# Side-chain substitutions in a minibinder against ribosomal protein uL18

The target is large ribosomal subunit protein uL18 from the Patescibacteria group: MTTKMNKRINSQRRAKRNRAKLELEWTDRPRLSVFISNNHVYGQIIDDKKGVTLVSANDKEIEKTGGKNIEISQKVGELLGQKAKDKKINSVVFDRGAKRYHGRVKALAEGARKELSF

The starting design is a 65-residue minibinder: SEEEEFRLRQMRTLFRLAREMQDAGASEGEMDRLAPRFMDAKPEDMERVAREVRARIAEIAAAAQ

Here is the predicted structure of the unmutated complex.
């Protein structure tokens, strides 16, 4: 690989990173972030520009009726979406972090989709 | 200056520390104990709890090396 080719590749990669950074900084959409452990499910919606959490919901706020972890996760997502709607938040960016989009992560997201677009 | 504002800041701190703990290689048991510890803490205890969690993160990271 020639020195000239390497400079072109690196310039293209830098441009992609800059565009992605600009799009992140340009968007006014809050970020829906999740924290899931074996026995707990937490969601928050963050304004990254201000560095604050706008709303949050977790499994302790869900009325315990003996439901499965998937059902509880969906209810947490639904509650998170309802709180967001009350604050006039209609659209978010979903941030699953390093987790795959399935199981409890998916359940929370699908619950939130009842009120939120993402 | 509302109680709600405190709870939202508490949640943001929890998420930050949880990411750090997961990145350090914490077990699922460690992750499971993190959230209740934060959510059950009173406002005056939050700095102490955060300091203790950061110390635990450092222990986990050192053990992974």
């Amino acid at each position: 690989m020639t020195t000239k080719m390497n400079k072109r590749i690196n310039s293209q990669r830098r441009a992609k990173r800059n565009r992605a950074k600009l799009e992140l900084e340009w968007t006014d959409r809050p970020r829906l972030s999740v924290f899931i452990s074996n026995n707990h499910v937490y969601g928050q919606i963050i304004d990254d520009k201000k560095g604050v959490t706008l709303v949050s919901a977790n499994d302790k706020e869900i009325e315990k009726t003996g439901g499965k972890n998937i059902e509880i996760s969906q209810k947490v997502g639904e509650l998170l979406g309802q709180k967001a709607k009350d604050k006039k938040i209609n659209s978010v960016v979903f941030d699953r972090g390093a987790k795959r989009y399935h199981g409890r992560v998916k359940a929370l997201a699908e619950g939130a989709r009842k009120e939120l677009s993402f | 200056s509302e109680e709600e504002e405190f709870r939202l800041r508490q949640m943001r701190t929890l998420f930050r520390l949880a990411r750090e703990m997961q990145d350090a290689g914490a077990s699922e048991g460690e992750m499971d104990r993190l959230a209740p510890r934060f959510m059950d803490a009173k406002p005056e205890d939050m700095e102490r709890v955060a300091r203790e969690v950061r110390a635990r993160i450092a222990e986990i990271a050192a053990a992974a090396q």

The site centres on target strands bearing Phe35 and Tyr42, flanked by the Asn38–Asn39 loop and the strand running from Gly51 to Asn58. The binder's first helix lies across the strands, and its second reaches the loop. All structures and binding changes described here are computed by a model rather than measured. Each trial modifies the parent sequence, meaning the best design so far.

## Trial 1: E4D/R12L/F15M

Binder Glu4 forms a salt bridge with target Lys87, Arg12 hydrogen-bonds to the backbone of target Gly51, and Phe15 covers target Ser33–Phe35 and Tyr42–Gln44. The predicted effect of E4D/R12L/F15M on affinity is detrimental. The model cannot place the variant reliably, and no single substitution can be blamed.

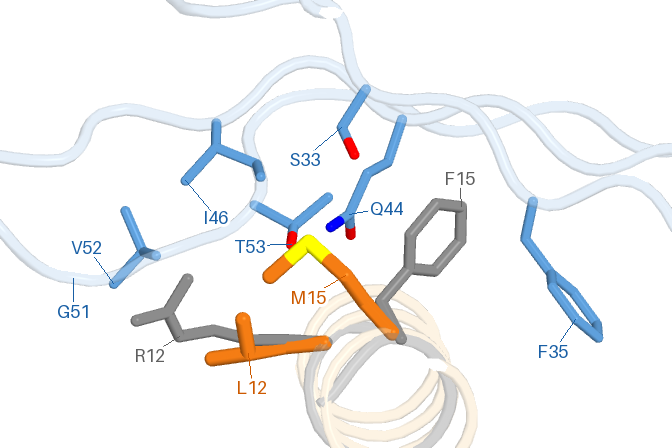
F15M and R12L overlaid on the parent pose, with old side chains gray, new ones orange and target residues, including Phe35 and Val52, blue. Each close-up shows one of several predicted models, with close polar atoms joined by dashes; the text counts only contacts that most of the models share.

## Trial 2: L14K/D32E

Binder Leu14 rests against target Tyr42, while Asp32 hydrogen-bonds with target Ser37, Asn38 and Asn39. With L14K/D32E installed, the design is expected to be an inferior binder. No dependable pose emerges. A longer acid may overshoot the loop, or lysine may suit the aromatic surface poorly.

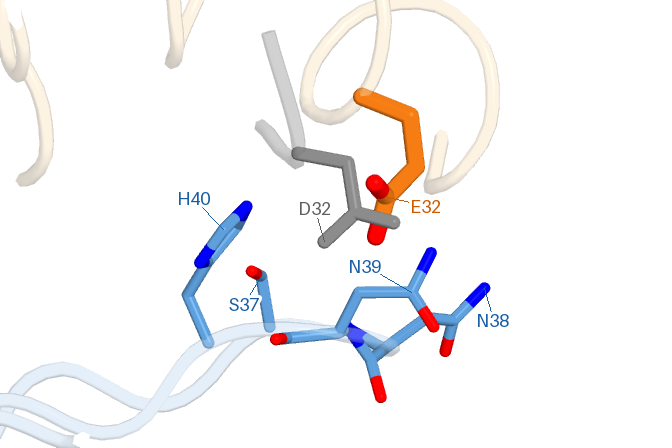
D32E overlaid on the parent pose beside target Ser37–His40.

## Trial 3: F15N/M39T

Binder Phe15 and Met39 both touch target Tyr42. According to the model, F15N/M39T likely diminishes binding. The variant's placement is uncertain, but smaller polar side chains plausibly bury less of this surface.

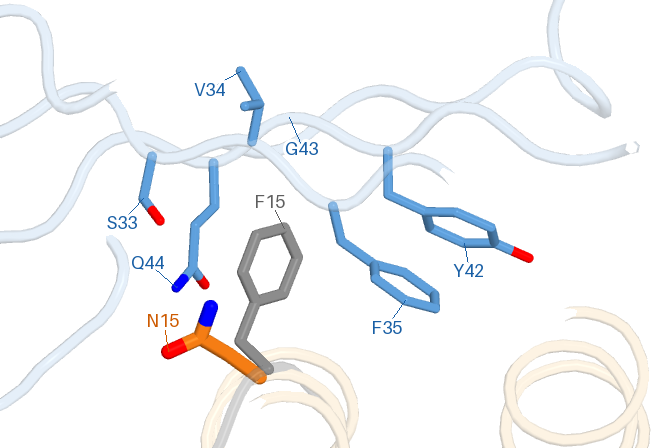
F15N overlaid on the parent pose near target Phe35 and Tyr42.

## Trial 4: F15H

F15H alone changes the binder ring covering the target's central strands. On evaluation, this variant is predicted to bind far more strongly, and it becomes the parent sequence.

His15 keeps much of the packing and adds a hydrogen bond to target Ser33. The binder shifts, losing its salt bridge to target Lys87 while Leu8 gains a backbone hydrogen bond with target Thr53. The benefit may come from a ring that both packs and bonds, from the new pose, or from both.

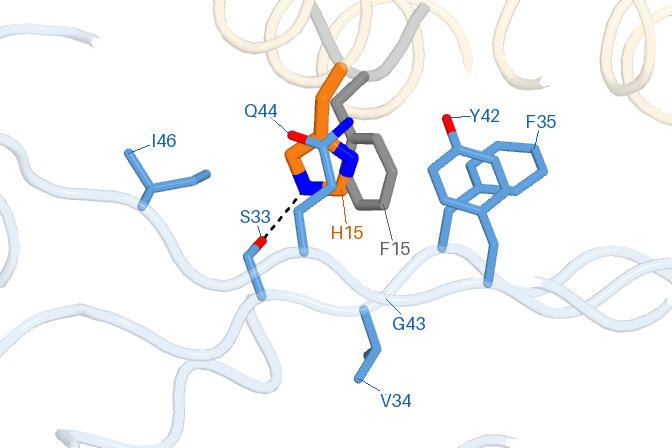
F15H among target Ser33, Val34, Tyr42 and Gln44.

## Trial 5: R12L/R19H

In the shifted pose, binder Arg12 and Arg19 form salt bridges with target Asp48 and Asp95, respectively. The modelled effect of R12L/R19H on affinity is strongly detrimental. Leu12 preserves the packing and His19 the hydrogen bonds, but both bridges disappear. Their loss apparently outweighs any relief of repulsion from target Arg31.

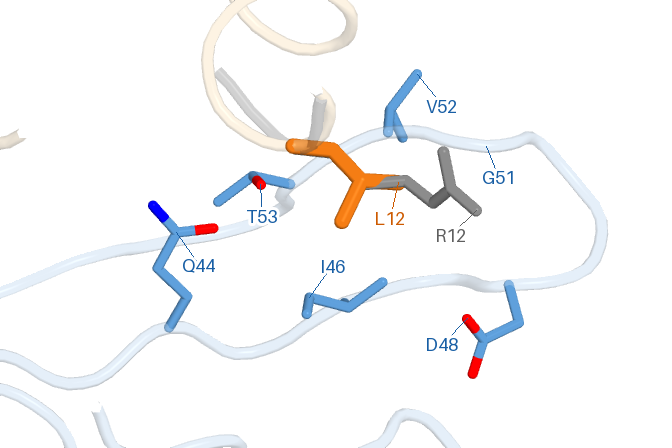
R12L near target Ile46, Asp48 and Val52.

## Trial 6: E5Q/Q22F/E28M

Binder Glu5 grazes target Val52, Gln22 hydrogen-bonds to target Ile36 and Lys99, and Glu28 bonds to the backbone of target Asn38. With E5Q/Q22F/E28M in place, the design is predicted to be a much poorer binder. It has no reliable pose, possibly because Phe22 and Met28 cannot reproduce those hydrogen bonds.

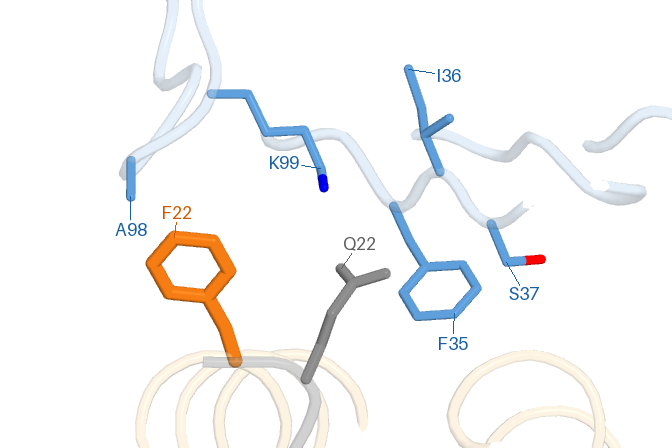
Q22F overlaid on the parent pose near target Ile36 and Lys99.

## Trial 7: L8N/T13V/H15F

Binder Leu8 contacts target Val52 and Thr53, Thr13 has no steady partner, and His15 bonds to target Ser33. The model suggests that L8N/T13V/H15F likely enhances binding, and all three substitutions are carried forward.

The pose shifts again. Asn8 hydrogen-bonds to the backbone of target Leu54 and to both backbone and side chain of Ser56. Phe15 resumes its broad packing, and the salt bridge to target Lys87 returns. An amide suits exposed strand backbone because it both donates and accepts hydrogen bonds, although this trial does not isolate its contribution.

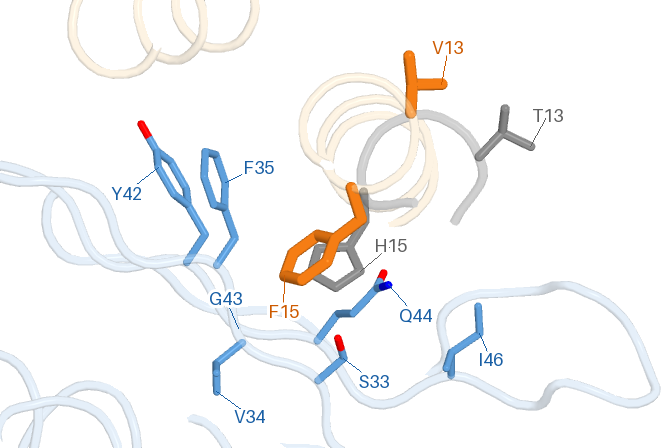
H15F and T13V, shown with target Ser33, Phe35 and Tyr42.

## Trial 8: E20L/F38H

Neither Glu20 nor Phe38 of the binder touches the target steadily. When evaluated, E20L/F38H is predicted to bind more strongly than the parent sequence, which it replaces. The new residues also lack steady contacts. Binder Met39 gains packing against target Tyr42, but the contacts do not explain how either substitution helps.

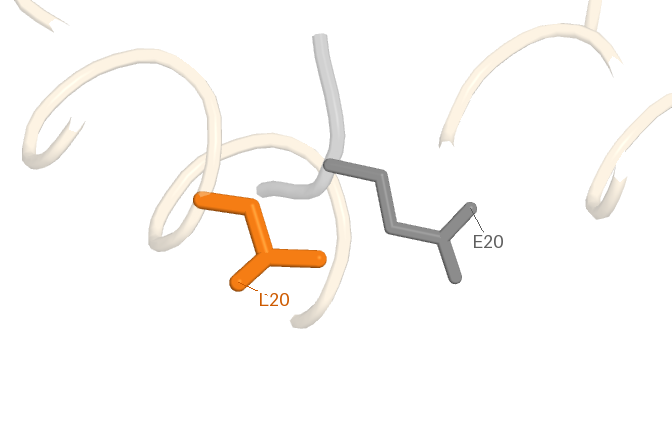
E20L, with no target residue close enough to draw.

## Trial 9: M11F/F15V/D23E

Binder Met11 lies against target Tyr42, Ser56 and Asn58, Phe15 spans the central strands, and Asp23 bonds through its backbone to target Gln12. The computed effect of M11F/F15V/D23E on affinity is severely detrimental.

Glu23 keeps its bond, but Val15 scarcely reaches the target, and Phe11 settles on target Tyr42–Gln44 as the binder shifts. Asn8 loses its bond to target Leu54. A ring one helical turn earlier seems unable to compensate.

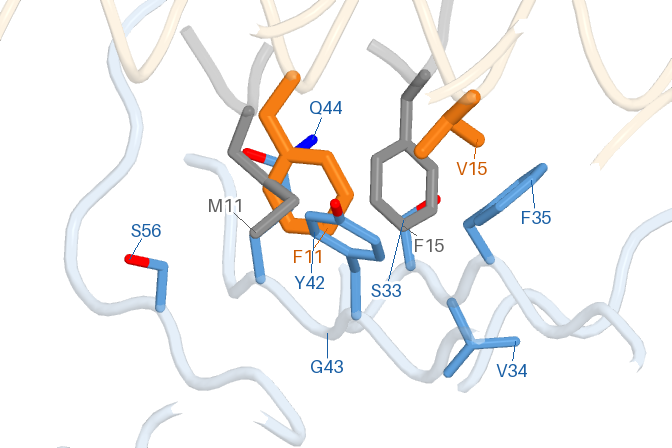
M11F and F15V near target Phe35, Tyr42 and Ser56.

## Trial 10: F15Y/Q22D

Binder Phe15 covers target Phe35 and its neighbours, whereas Gln22 only brushes Phe35. With F15Y/Q22D installed, the design is expected to be a far inferior binder. Tyr15 sits instead against target Arg31, Ser33 and Ile46, hydrogen-bonding to Arg31, and Asn8 loses its bonds to the target backbone. Accommodating the hydroxyl may disturb the helix's seating, though Asp22 could contribute.

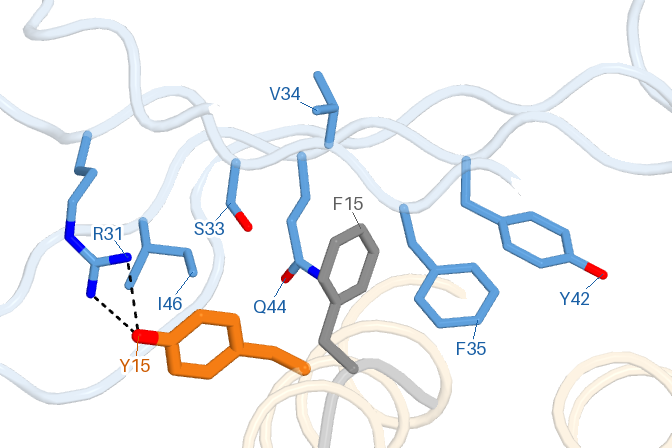
F15Y among target Arg31, Ser33 and Ile46.

## Trial 11: E4N/F15L/E28R

Binder Glu4, Phe15 and Glu28 engage the target's Lys87, central strands and Asn38, respectively. By the model's account, E4N/F15L/E28R likely diminishes binding greatly. No trustworthy pose results. Losing the ring may matter, as may adding net positive charge against a basic target.

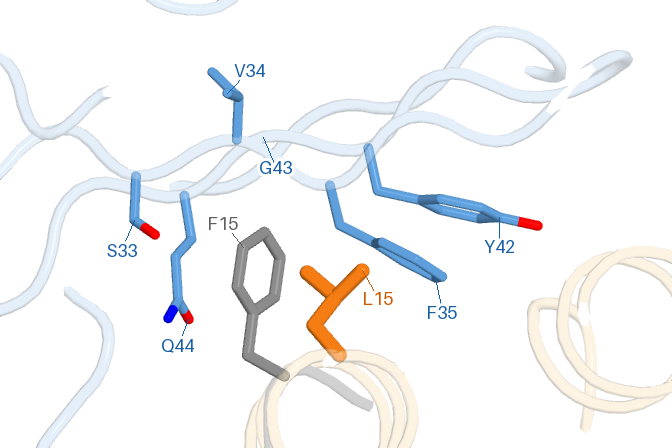
F15L overlaid on the parent pose near target Phe35 and Tyr42.

## Trial 12: R7K/G25D/A35Y

Binder Arg7 and the loop residue Gly25 lightly touch target Ser56 and Arg8, respectively, while Ala35 packs against target Tyr42. On evaluation, R7K/G25D/A35Y is predicted to bind far more weakly than the parent sequence. Its placement is unresolved, and crowding by the much larger Tyr35 is one possible cause.

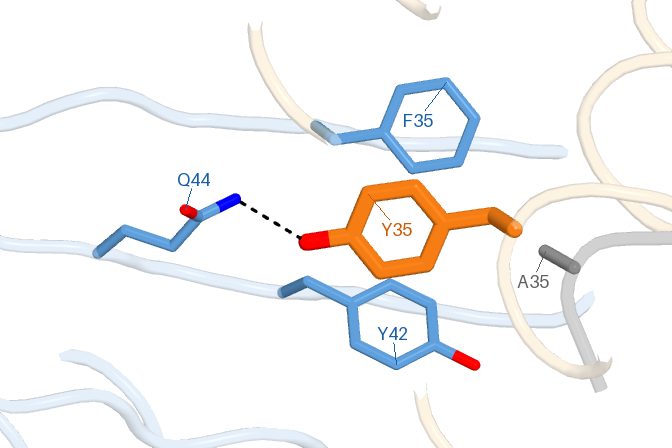
A35Y beside target Phe35, Tyr42 and Gln44.

## Trial 13: R12M/F15Q/M21L

Binder Arg12 contacts target Ile46 and Gly51, while Phe15 and Met21 share target Phe35. The predicted effect of R12M/F15Q/M21L on affinity is highly detrimental. The model settles on no clear arrangement, so loss of the ring is a plausible but unproven cause.

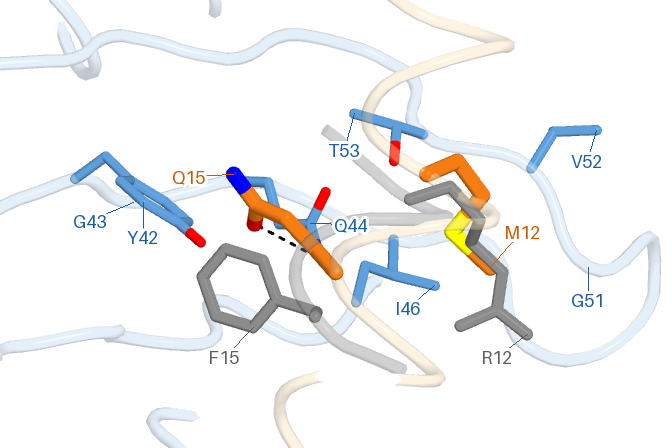
F15Q and R12M near target Tyr42, Ile46 and Gly51.

## Trial 14: F15Y

F15Y alone adds a hydroxyl to the binder ring lying on target Ser33–Phe35 and Tyr42–Gln44. With this substitution, the design is predicted to be a much weaker binder. It cannot be positioned confidently. Since the smaller, polar histidine is accommodated in trial 4, tyrosine's extra length seems a likelier problem than polarity alone.

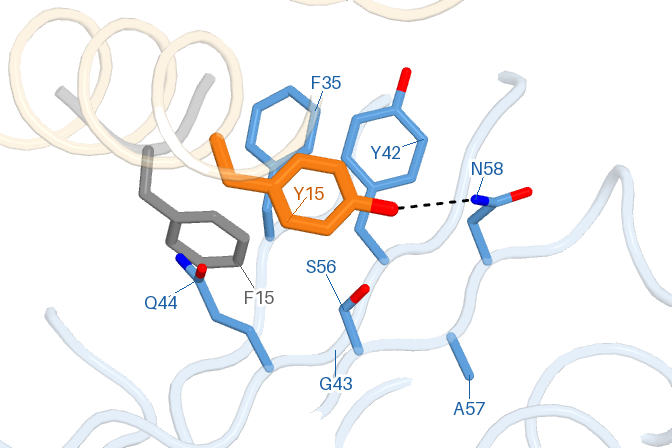
F15Y with target Phe35, Tyr42 and Ser56.

## Trial 15: E28D

Binder Glu28 packs against target Asn38 and hydrogen-bonds to its backbone. The model indicates that E28D likely has little effect on binding, and the parent sequence is retained. The shorter Asp28 keeps the packing but loses the bond, which therefore appears dispensable.

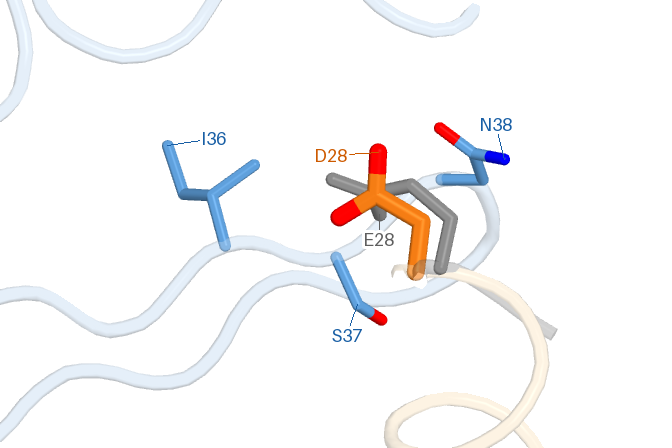
E28D beside target Ile36, Ser37 and Asn38.

## Trial 16: R12Q/F15A/M31E

Binder Arg12 touches target Ile46 and Gly51, and both Phe15 and Met31 lean on target Phe35. Once evaluated, R12Q/F15A/M31E is expected to bind far more weakly than the parent sequence. Gln12 retains the bond to target Gly51 and Glu31 gains a salt bridge with target Lys99, but Ala15 makes only glancing contact. The new charge pair probably cannot repay the lost packing.

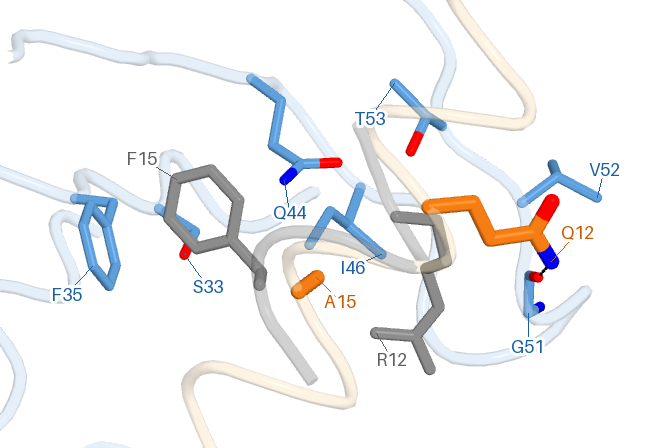
F15A and R12Q near target Phe35, Gln44 and Gly51.

## Trial 17: N8F

Binder Asn8 hydrogen-bonds to target Leu54 and Ser56 and packs against Thr53 and Val55 of the same strand. The modelled effect of N8F on affinity is strongly detrimental. No reliable complex emerges. Phenylalanine cannot make the amide's hydrogen bonds and may be too bulky for a position that accommodates leucine.

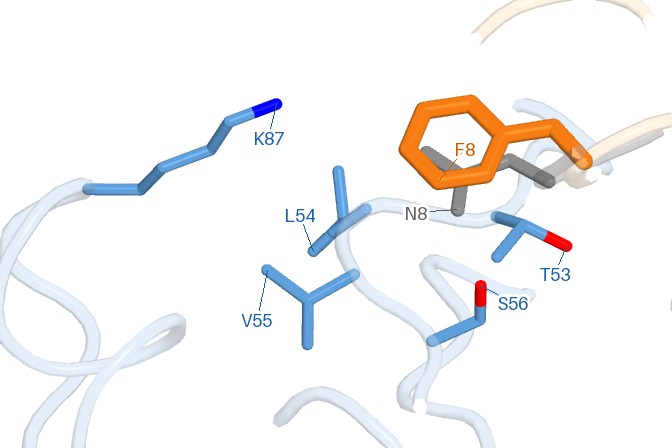
N8F beside target Thr53–Ser56 and Lys87.

## Trial 18: R12Q

Binder Arg12 rests on target Ile46 and bonds to the backbone of target Gly51. With R12Q installed, the design is predicted to be a roughly equivalent binder, and the parent sequence stands. Gln12 keeps the hydrogen bond without the packing, suggesting that charge is unnecessary here in this pose. The loss in trial 16 thus more likely reflects F15A or M31E.

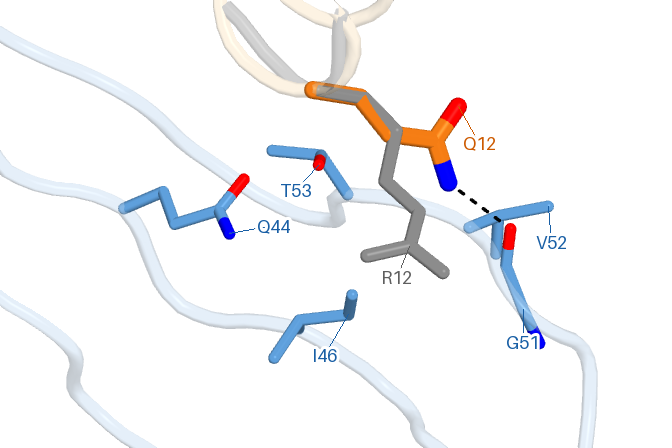
R12Q near target Ile46, Gly51 and Val52.

## The final design: L8N/T13V/E20L/F38H

The best design comes from trial 8 and is predicted to bind far more strongly than the start, with a confidently modelled interface: SEEEEFRNRQMRVLFRLARLMQDAGASEGEMDRLAPRHMDAKPEDMERVAREVRARIAEIAAAAQ

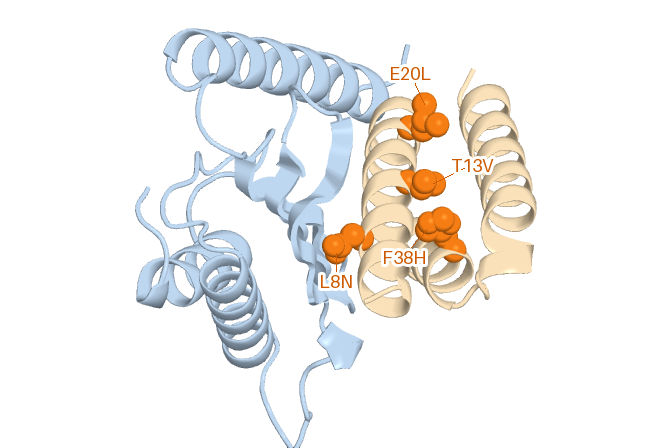
The final complex, with the target pale blue, the binder pale orange and side chains that differ from the start as orange spheres.

## What the predictions favor

The predictions favor a ring at binder position 15 over the target's central strands. Phenylalanine serves alongside Asn8, whereas histidine is far better in the Leu8 background and remains untested with Asn8. Tyrosine is disfavored, as is every variant lacking a ring here, although those all carry other substitutions. At position 8, the favored side chain is a small amide able to bond with target Leu54 and Ser56.

Around these positions, nonpolar binder residues 11, 14, 18, 21, 31, 35 and 39 cover target Phe35 and Tyr42. Binder Asp32 bonds to target Ser37 and Asn39, while Glu4 and Asp40 pair with target Lys87 and Lys60. None of these positions is tested singly. Binder position 12 tolerates glutamine and position 28 aspartate, so both allow some freedom. The clearest changes to avoid are a bulky aromatic at position 8 and an added hydroxyl on the ring at position 15.